Researcher: The target is a protein adenylyltransferase, or possibly one domain of it.

Its sequence is: MELEKILETIRRIKPTLEKRYKVKSLALFGSYVRGEQKKTSDVDILVEFSEDADLFDLIALEEFLTEKLGIKVDVVPKNALRSELRESVFREAIKV

The starting design, a 64-residue minibinder, is: SNLPPREQLDQVVRDYGLPPHFQELIEMARNGLDYLIAEFHEVEGLVQAFLRYFERQIEKLSKR

The predicted pose of the binder on its target:
Amino acid sequence: MELEKILETIRRIKPTLEKRYKVKSLALFGSYVRGEQKKTSDVDILVEFSEDADLFDLIALEEFLTEKLGIKVDVVPKNALRSELRESVFREAIKV
Amino acid sequence: SNLPPREQLDQVVRDYGLPPHFQELIEMARNGLDYLIAEFHEVEGLVQAFLRYFERQIEKLSKR
């Protein structure tokens, strides 16, 4: 699946993500954004959660996105990036 | 386990020696564990499955 198809899919379901999974914002990053993905690559998604989000929201979001894309999704909470990675990730990230 | 679920979560945090950027994940885990206990009456199997998922998230973030 190509980057544009992934973005299109996520944009279509974004209201559901916000309503059901405590998502304030999302962005794609990693190999799919850089065009370096392999068939086994995960889709990396940076997520800003609402303050009342819990680990079940993270679990459910990953499972839902994986089902919708048919590709394993790795959700990373925005504030859980190490400081040394933040600049490069934020630079490449594509907000959805 | 003979520890209360919250103490089991705290033990995982201590065993991994989590640095400050894990604080959001730790808070999400505490909130989720509190929900699980309130809704499902401390079912041991569910607590163990939850803690395994928390450990998996720790390992994923450690590679980031």
């Amino acid at each position: 699946m190509e980057l544009e198809k992934i973005l299109e899919t996520i944009r279509r379901i974004k209201p559901t993500l916000e309503k059901r999974y405590k998502v304030k914002s999302l962005a794609l990053f990693g190999s799919y954004v850089r065009g370096e993905q392999k068939k086994t690559s995960d889709v990396d998604i940076l997520v800003e959660f609402s303050e009342d989000a819990d680990l079940f929201d993270l679990i459910a979001l990953e499972e839902f996105l994986t089902e919708k894309l048919g590709i394993k999704v790795d959700v990373v909470p925005k504030n859980a990036l190490r400081s040394e990675l933040r600049e490069s990730v934020f630079r490449e990230a594509i907000k959805v | 386990s003979n520890l209360p679920p919250r103490e089991q979560l705290d033990q995982v945090v201590r065993d991994y020696g989590l640095p400050p950027h894990f604080q959001e994940l730790i808070e999400m885990a505490r909130n989720g564990l509190d929900y699980l206990i309130a809704e499902f009456h401390e079912v041991e199997g569910l607590v163990q499955a939850f803690l395994r998922y928390f450990e998996r998230q720790i390992e994923k973030l450690s590679k980031r």

What is the site like?

Modeller: It spans helices, strands and loops. The target offers hydrophobic side chains, including L55, F56, L58, I59, V76 and P77, alongside acidic D44, E62 and D74. All structures and binding effects discussed here are computed, not measured.

Researcher: In the first trial, binder R64 starts out forming salt bridges with target D44 and D74. Would R64→V tighten or loosen the grip?

Modeller: Neither, the predictions suggest. Valine gives up the salt bridges and rests against target V76, so hydrophobic contact may offset the loss. The starting design remains the current lead.

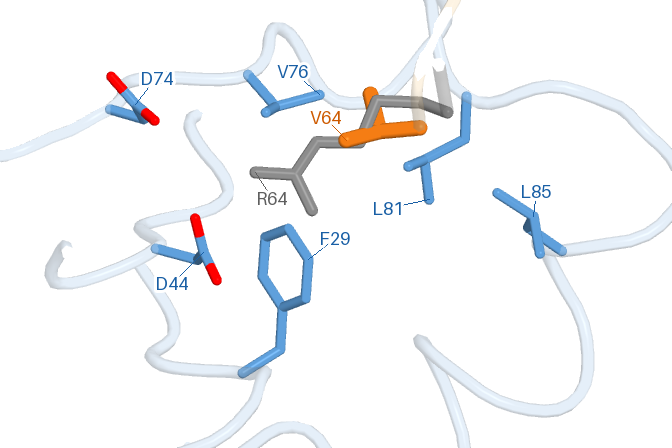
R64→V beside target D44, D74 and V76, with the old side chain gray, the new one orange and target residues blue. The close-ups each come from a single predicted structure, whose polar contacts are dashed; a bond that most other predictions lack is treated as absent in the text.

Researcher: Binder S62, in helix 3, only grazes target R82. Is S62→E predicted to be the better binder?

Modeller: No, predicted far worse, with no reliable placement on the target. Serine's slight contact doesn't explain so large an effect.

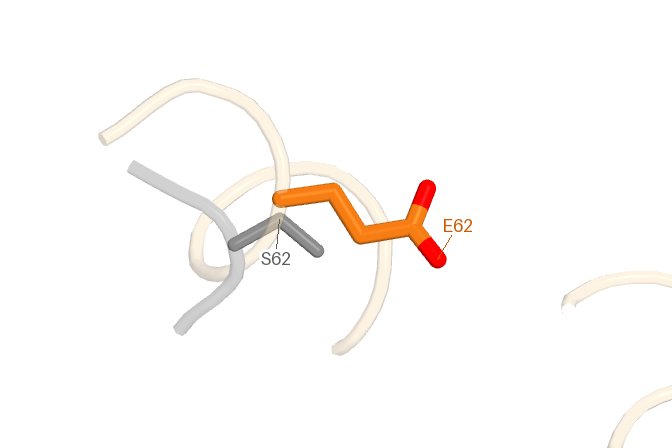
S62→E overlaid on the earlier design's pose, with no target residue near enough to draw.

Researcher: Back at the binder's terminal arginine and its salt bridges, is R64→Y a gain, a loss or neutral?

Modeller: A large predicted gain, and it becomes the current lead. Tyrosine lies against target F29, D44 and V76 and hydrogen-bonds to D44 and D74. Since valine brings no benefit, the larger ring probably fills this spot better.

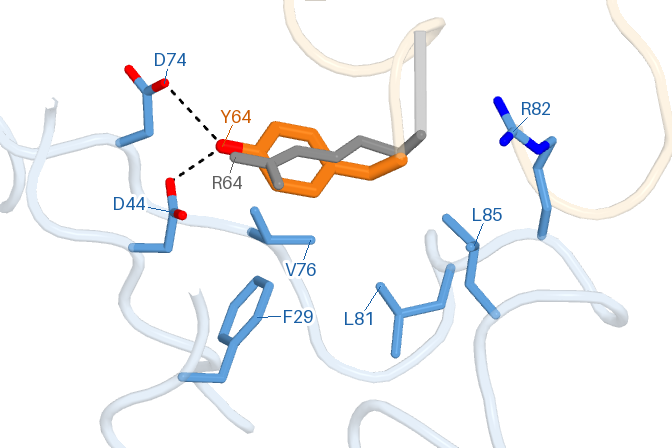
R64→Y among target F29, D44, D74, V76 and R82.

Researcher: Binder F54, in helix 3, leans on target L55. Would F54→L tighten or loosen the grip?

Modeller: Loosen it, by prediction. Leucine still touches L55, so the partner is unchanged, but the broader ring may cover it better.

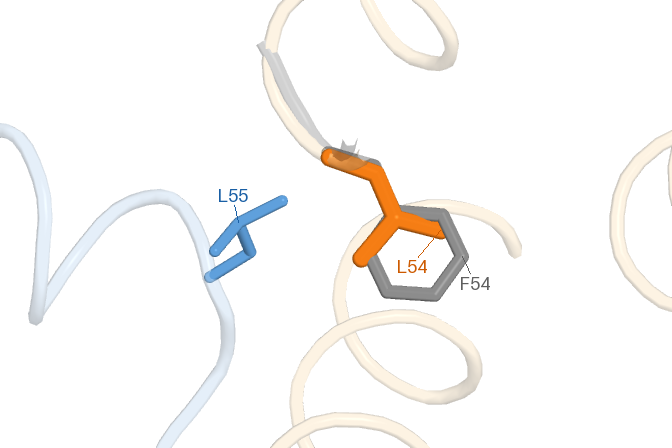
F54→L next to target L55.

Researcher: Binder F50 contacts target L55 and F56, and binder F54 shares L55. Is F50→D/F54→I expected to bind better?

Modeller: No, predicted far worse, and no dependable pose emerges. Burying a carboxylate against hydrophobic side chains is probably costly, though losing the ring at 54 may contribute too.

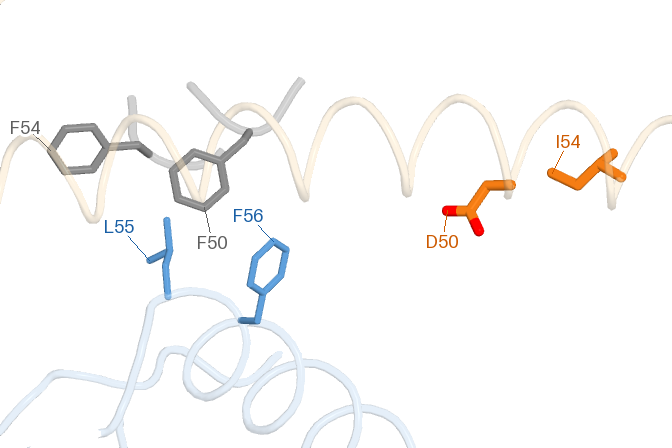
F50→D/F54→I overlaid on the earlier design's pose, with target L55 and F56.

Researcher: In helix 2, binder M28 nestles against target F49, A53 and D54, while binder A29 just brushes target L55. How would you label M28→F/A29→V?

Modeller: A large predicted loss, leaving the binding position uncertain. Both replacements add bulk where the helix approaches the target closely, so crowding is plausible, but neither can be singled out.

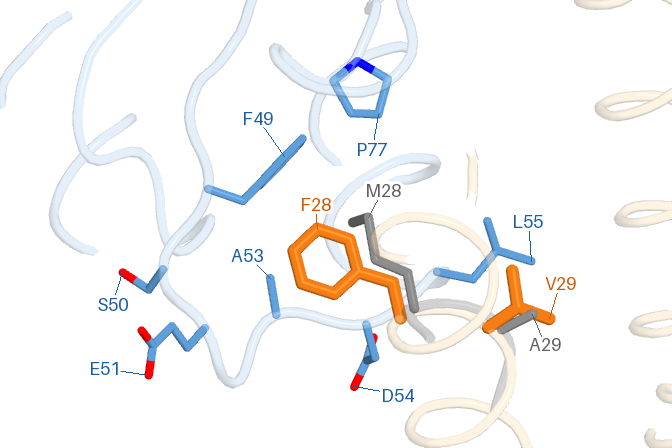
M28→F/A29→V overlaid on the earlier design's pose, near target F49, A53, D54 and L55.

Researcher: Binder E24 touches target P77 and hydrogen-bonds to N79, and binder Q57 meets target L58. What would E24→V/Q57→N do to the grip?

Modeller: Loosen it greatly, in a prediction that yields no trustworthy pose. Valine's side chain cannot hydrogen-bond and asparagine has less reach than glutamine. Either could matter.

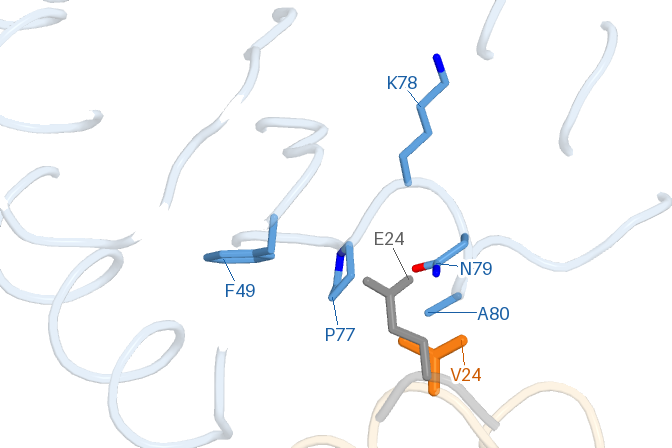
E24→V near target P77 and N79.

Researcher: Take binder E24 again, with binder L61, which sits on target V76 and P77. Is E24→R/L61→A the better binder?

Modeller: No, predicted far worse. Arginine trades the hydrogen bonds with target N79 for ones to the backbone of S50 and E51, and alanine makes no lasting contact. Binder Y64 also loses its hydrogen bond to target D74. The damage may come from either replacement or both.

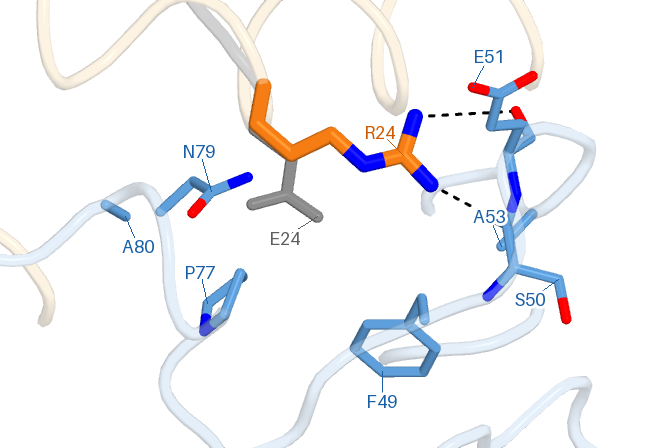
E24→R with target S50, E51 and N79.

Researcher: Is L61→F, at that same contact with target V76 and P77, a gain, a loss or neutral?

Modeller: A predicted loss. Phenylalanine keeps both partners and adds target L58, so the contacts don't explain it. The ring may be too bulky to sit comfortably.

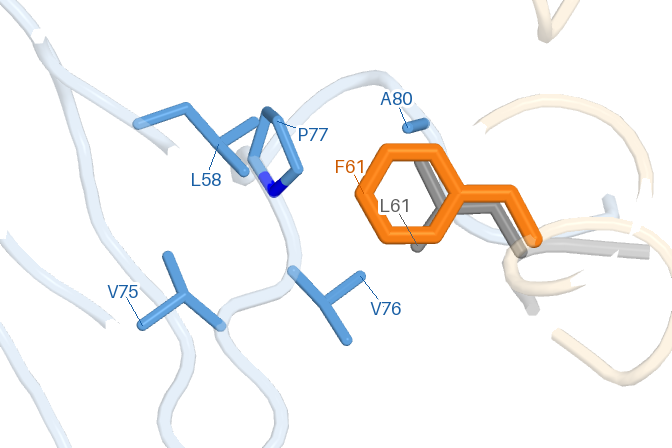
L61→F beside target L58, V76 and P77.

Researcher: Binder N31 hydrogen-bonds to the backbone of target A53 and touches D54, while binder K63 pairs with target D74. Would N31→R/K63→R tighten or loosen the grip?

Modeller: Tighten it, as modelled, and both join the current lead. R31 bonds to the backbone of target E51 as well as A53, and lies along D52 and D54. R63 keeps the salt bridge. Arginine's reach and multiple hydrogen-bond donors may suit these acidic regions, though this trial cannot divide the credit.

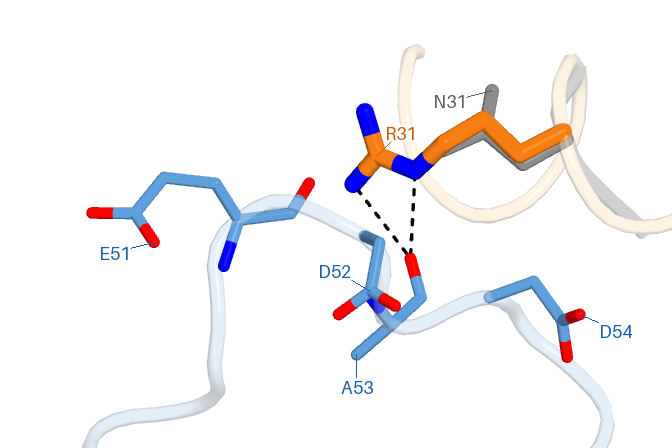
N31→R along target E51, D52, A53 and D54.

Researcher: Binder Y53, in helix 3, now rests on target I59. Is Y53→M predicted to bind better?

Modeller: Yes, predicted better, and it is carried forward. Methionine touches target F56 and I59, while binder Q57 gains contact with target L55 and I59 and a hydrogen bond to E62. A flexible hydrophobic chain probably fits this target helix better and leaves its neighbour room.

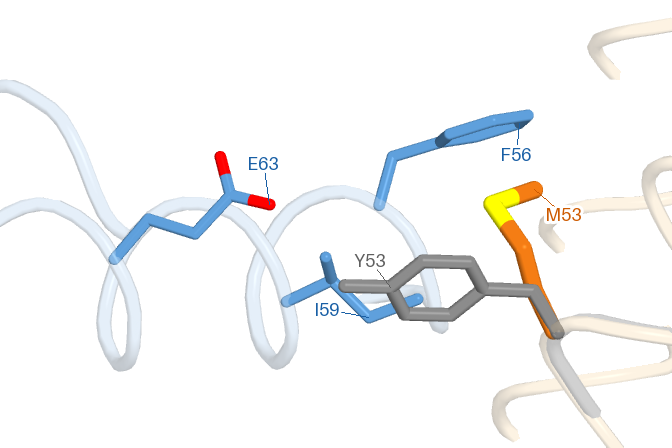
Y53→M beside target F56 and I59.

Researcher: Binder H21 lies against target A80, L81 and R82, and binder A29 hardly reaches target L55. What label does H21→E/A29→W get?

Modeller: A large predicted loss. Glutamate hydrogen-bonds to target S83 and tryptophan meets L55, but binder R31 loses its packing against target D52 and D54, and binder F50 leaves target F56. The pair may shift the binder out of its better seating.

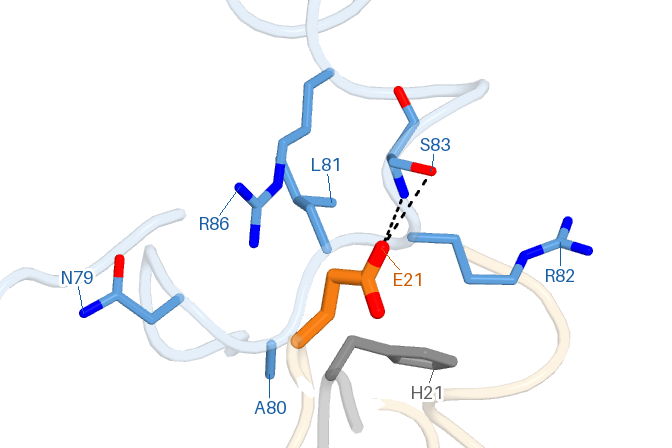
H21→E near target L81, R82, S83 and R86.

Researcher: Binder Y64 hydrogen-bonds to target D44 and D74, with its ring against F29 and V76. Would Y64→F tighten or loosen the grip?

Modeller: Neither is expected, so tyrosine stays. Phenylalanine loses those hydrogen bonds but keeps the packing and a backbone bond to target R82. That suggests the ring matters more than the hydroxyl.

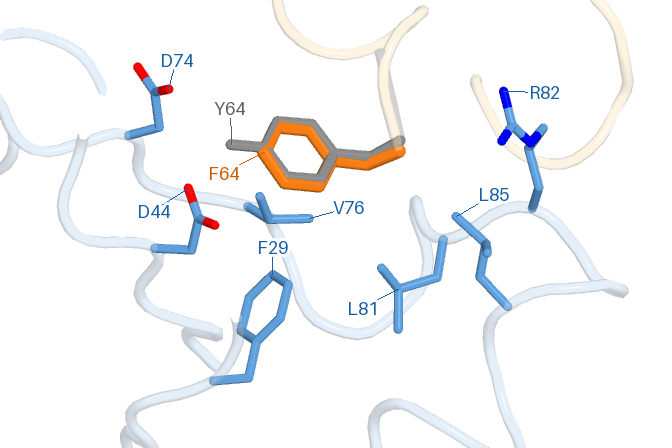
Y64→F among target F29, D44, D74, V76 and R82.

Researcher: Binder F50 covers target L55 and F56. Is F50→M the better binder?

Modeller: No, predicted comparable, and the current lead stands. Methionine holds only F56. Nearby contacts reshuffle, with binder L36 gaining target F56 and binder F54 losing target L55. This position appears to tolerate another sizeable hydrophobic side chain.

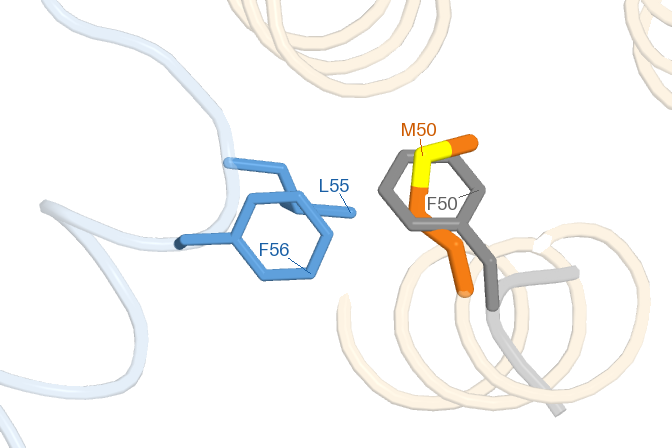
F50→M with target L55 and F56.

Researcher: Binder M53 touches target F56 and I59. Binder R63 forms salt bridges with target D42 and D74, near the like-charged K72. Is M53→K/R63→K a gain, a loss or neutral?

Modeller: A predicted loss. K63 keeps both salt bridges, while K53 retains target I59 but loses F56. A charge on that hydrophobic patch is a plausible cause, though the replacements aren't separated.

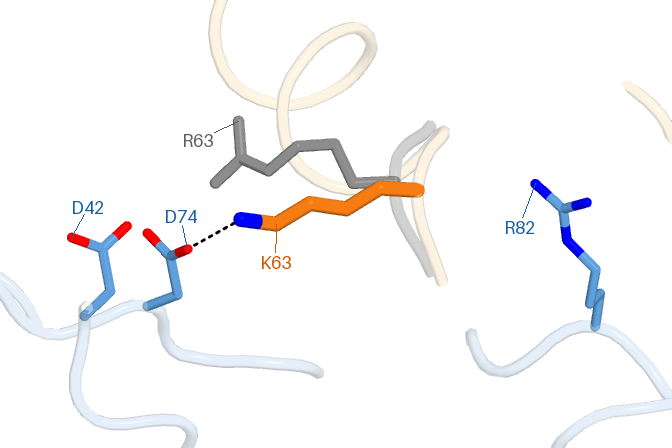
R63→K near target D42, D74 and R82.

Researcher: Binder R31 bonds to the target backbone at E51 and A53, and binder F54 meets target L55. How would R31→M/F54→R affect the grip?

Modeller: It is predicted to loosen sharply, with no convincing bound arrangement. Methionine cannot make those hydrogen bonds, and arginine puts a charge beside a hydrophobic residue. Both may contribute.

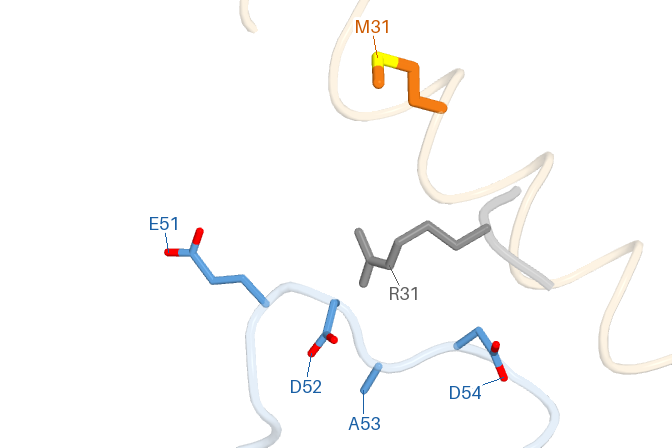
R31→M overlaid on the earlier design's pose, beside target E51, D52, A53 and D54.

Researcher: Binder L61 still sits on target V76 and P77. Is L61→V predicted to bind better?

Modeller: No, predicted comparable, so leucine stays. Valine only skims target P77 and A80, and binder Q57 loses its hydrogen bond to target E62. The position seems to accept modest shrinkage more readily than added bulk.

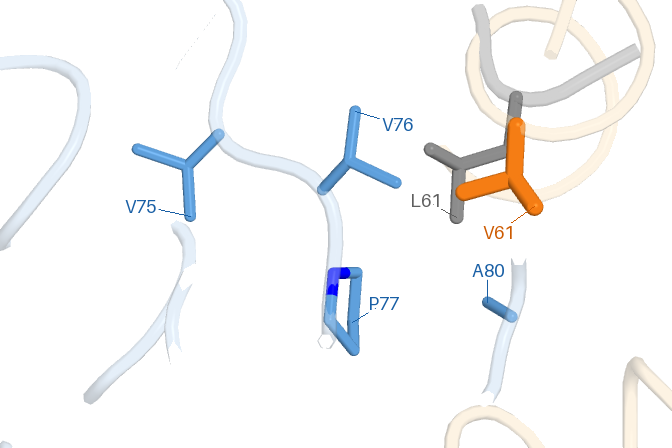
L61→V near target V76, P77 and A80.

Researcher: Which design ranks best overall?

Modeller: The one carrying N31→R/Y53→M/K63→R/R64→Y. It is predicted to bind far better than the start, with a confidently modelled interface.

Its sequence is: SNLPPREQLDQVVRDYGLPPHFQELIEMARRGLDYLIAEFHEVEGLVQAFLRMFERQIEKLSRY

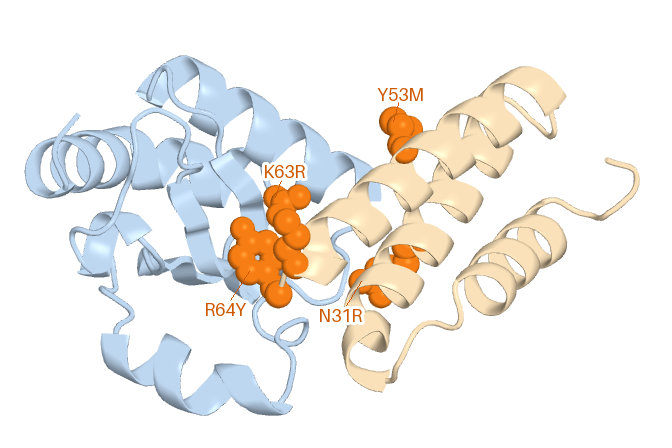
The whole final complex, with the target pale blue, the binder pale orange and side chains that differ from the start as orange spheres.

Researcher: What does this target want from a binder?

Modeller: The predictions favor an aromatic ring at binder position 64, against target F29 and V76. Over target L55, F56 and I59, they favor a hydrophobic binder face: phenylalanine or methionine at 50, methionine over tyrosine at 53, and phenylalanine over leucine at 54. Leucine or valine suits 61.

On evidence from paired replacements only, they also favor arginines at binder 31 and 63, facing the target's acidic regions, and keeping binder E24 and M28. They argue against glutamate at 62 and phenylalanine at 61 and, less certainly, against charges on the hydrophobic face or extra bulk at 28 and 29.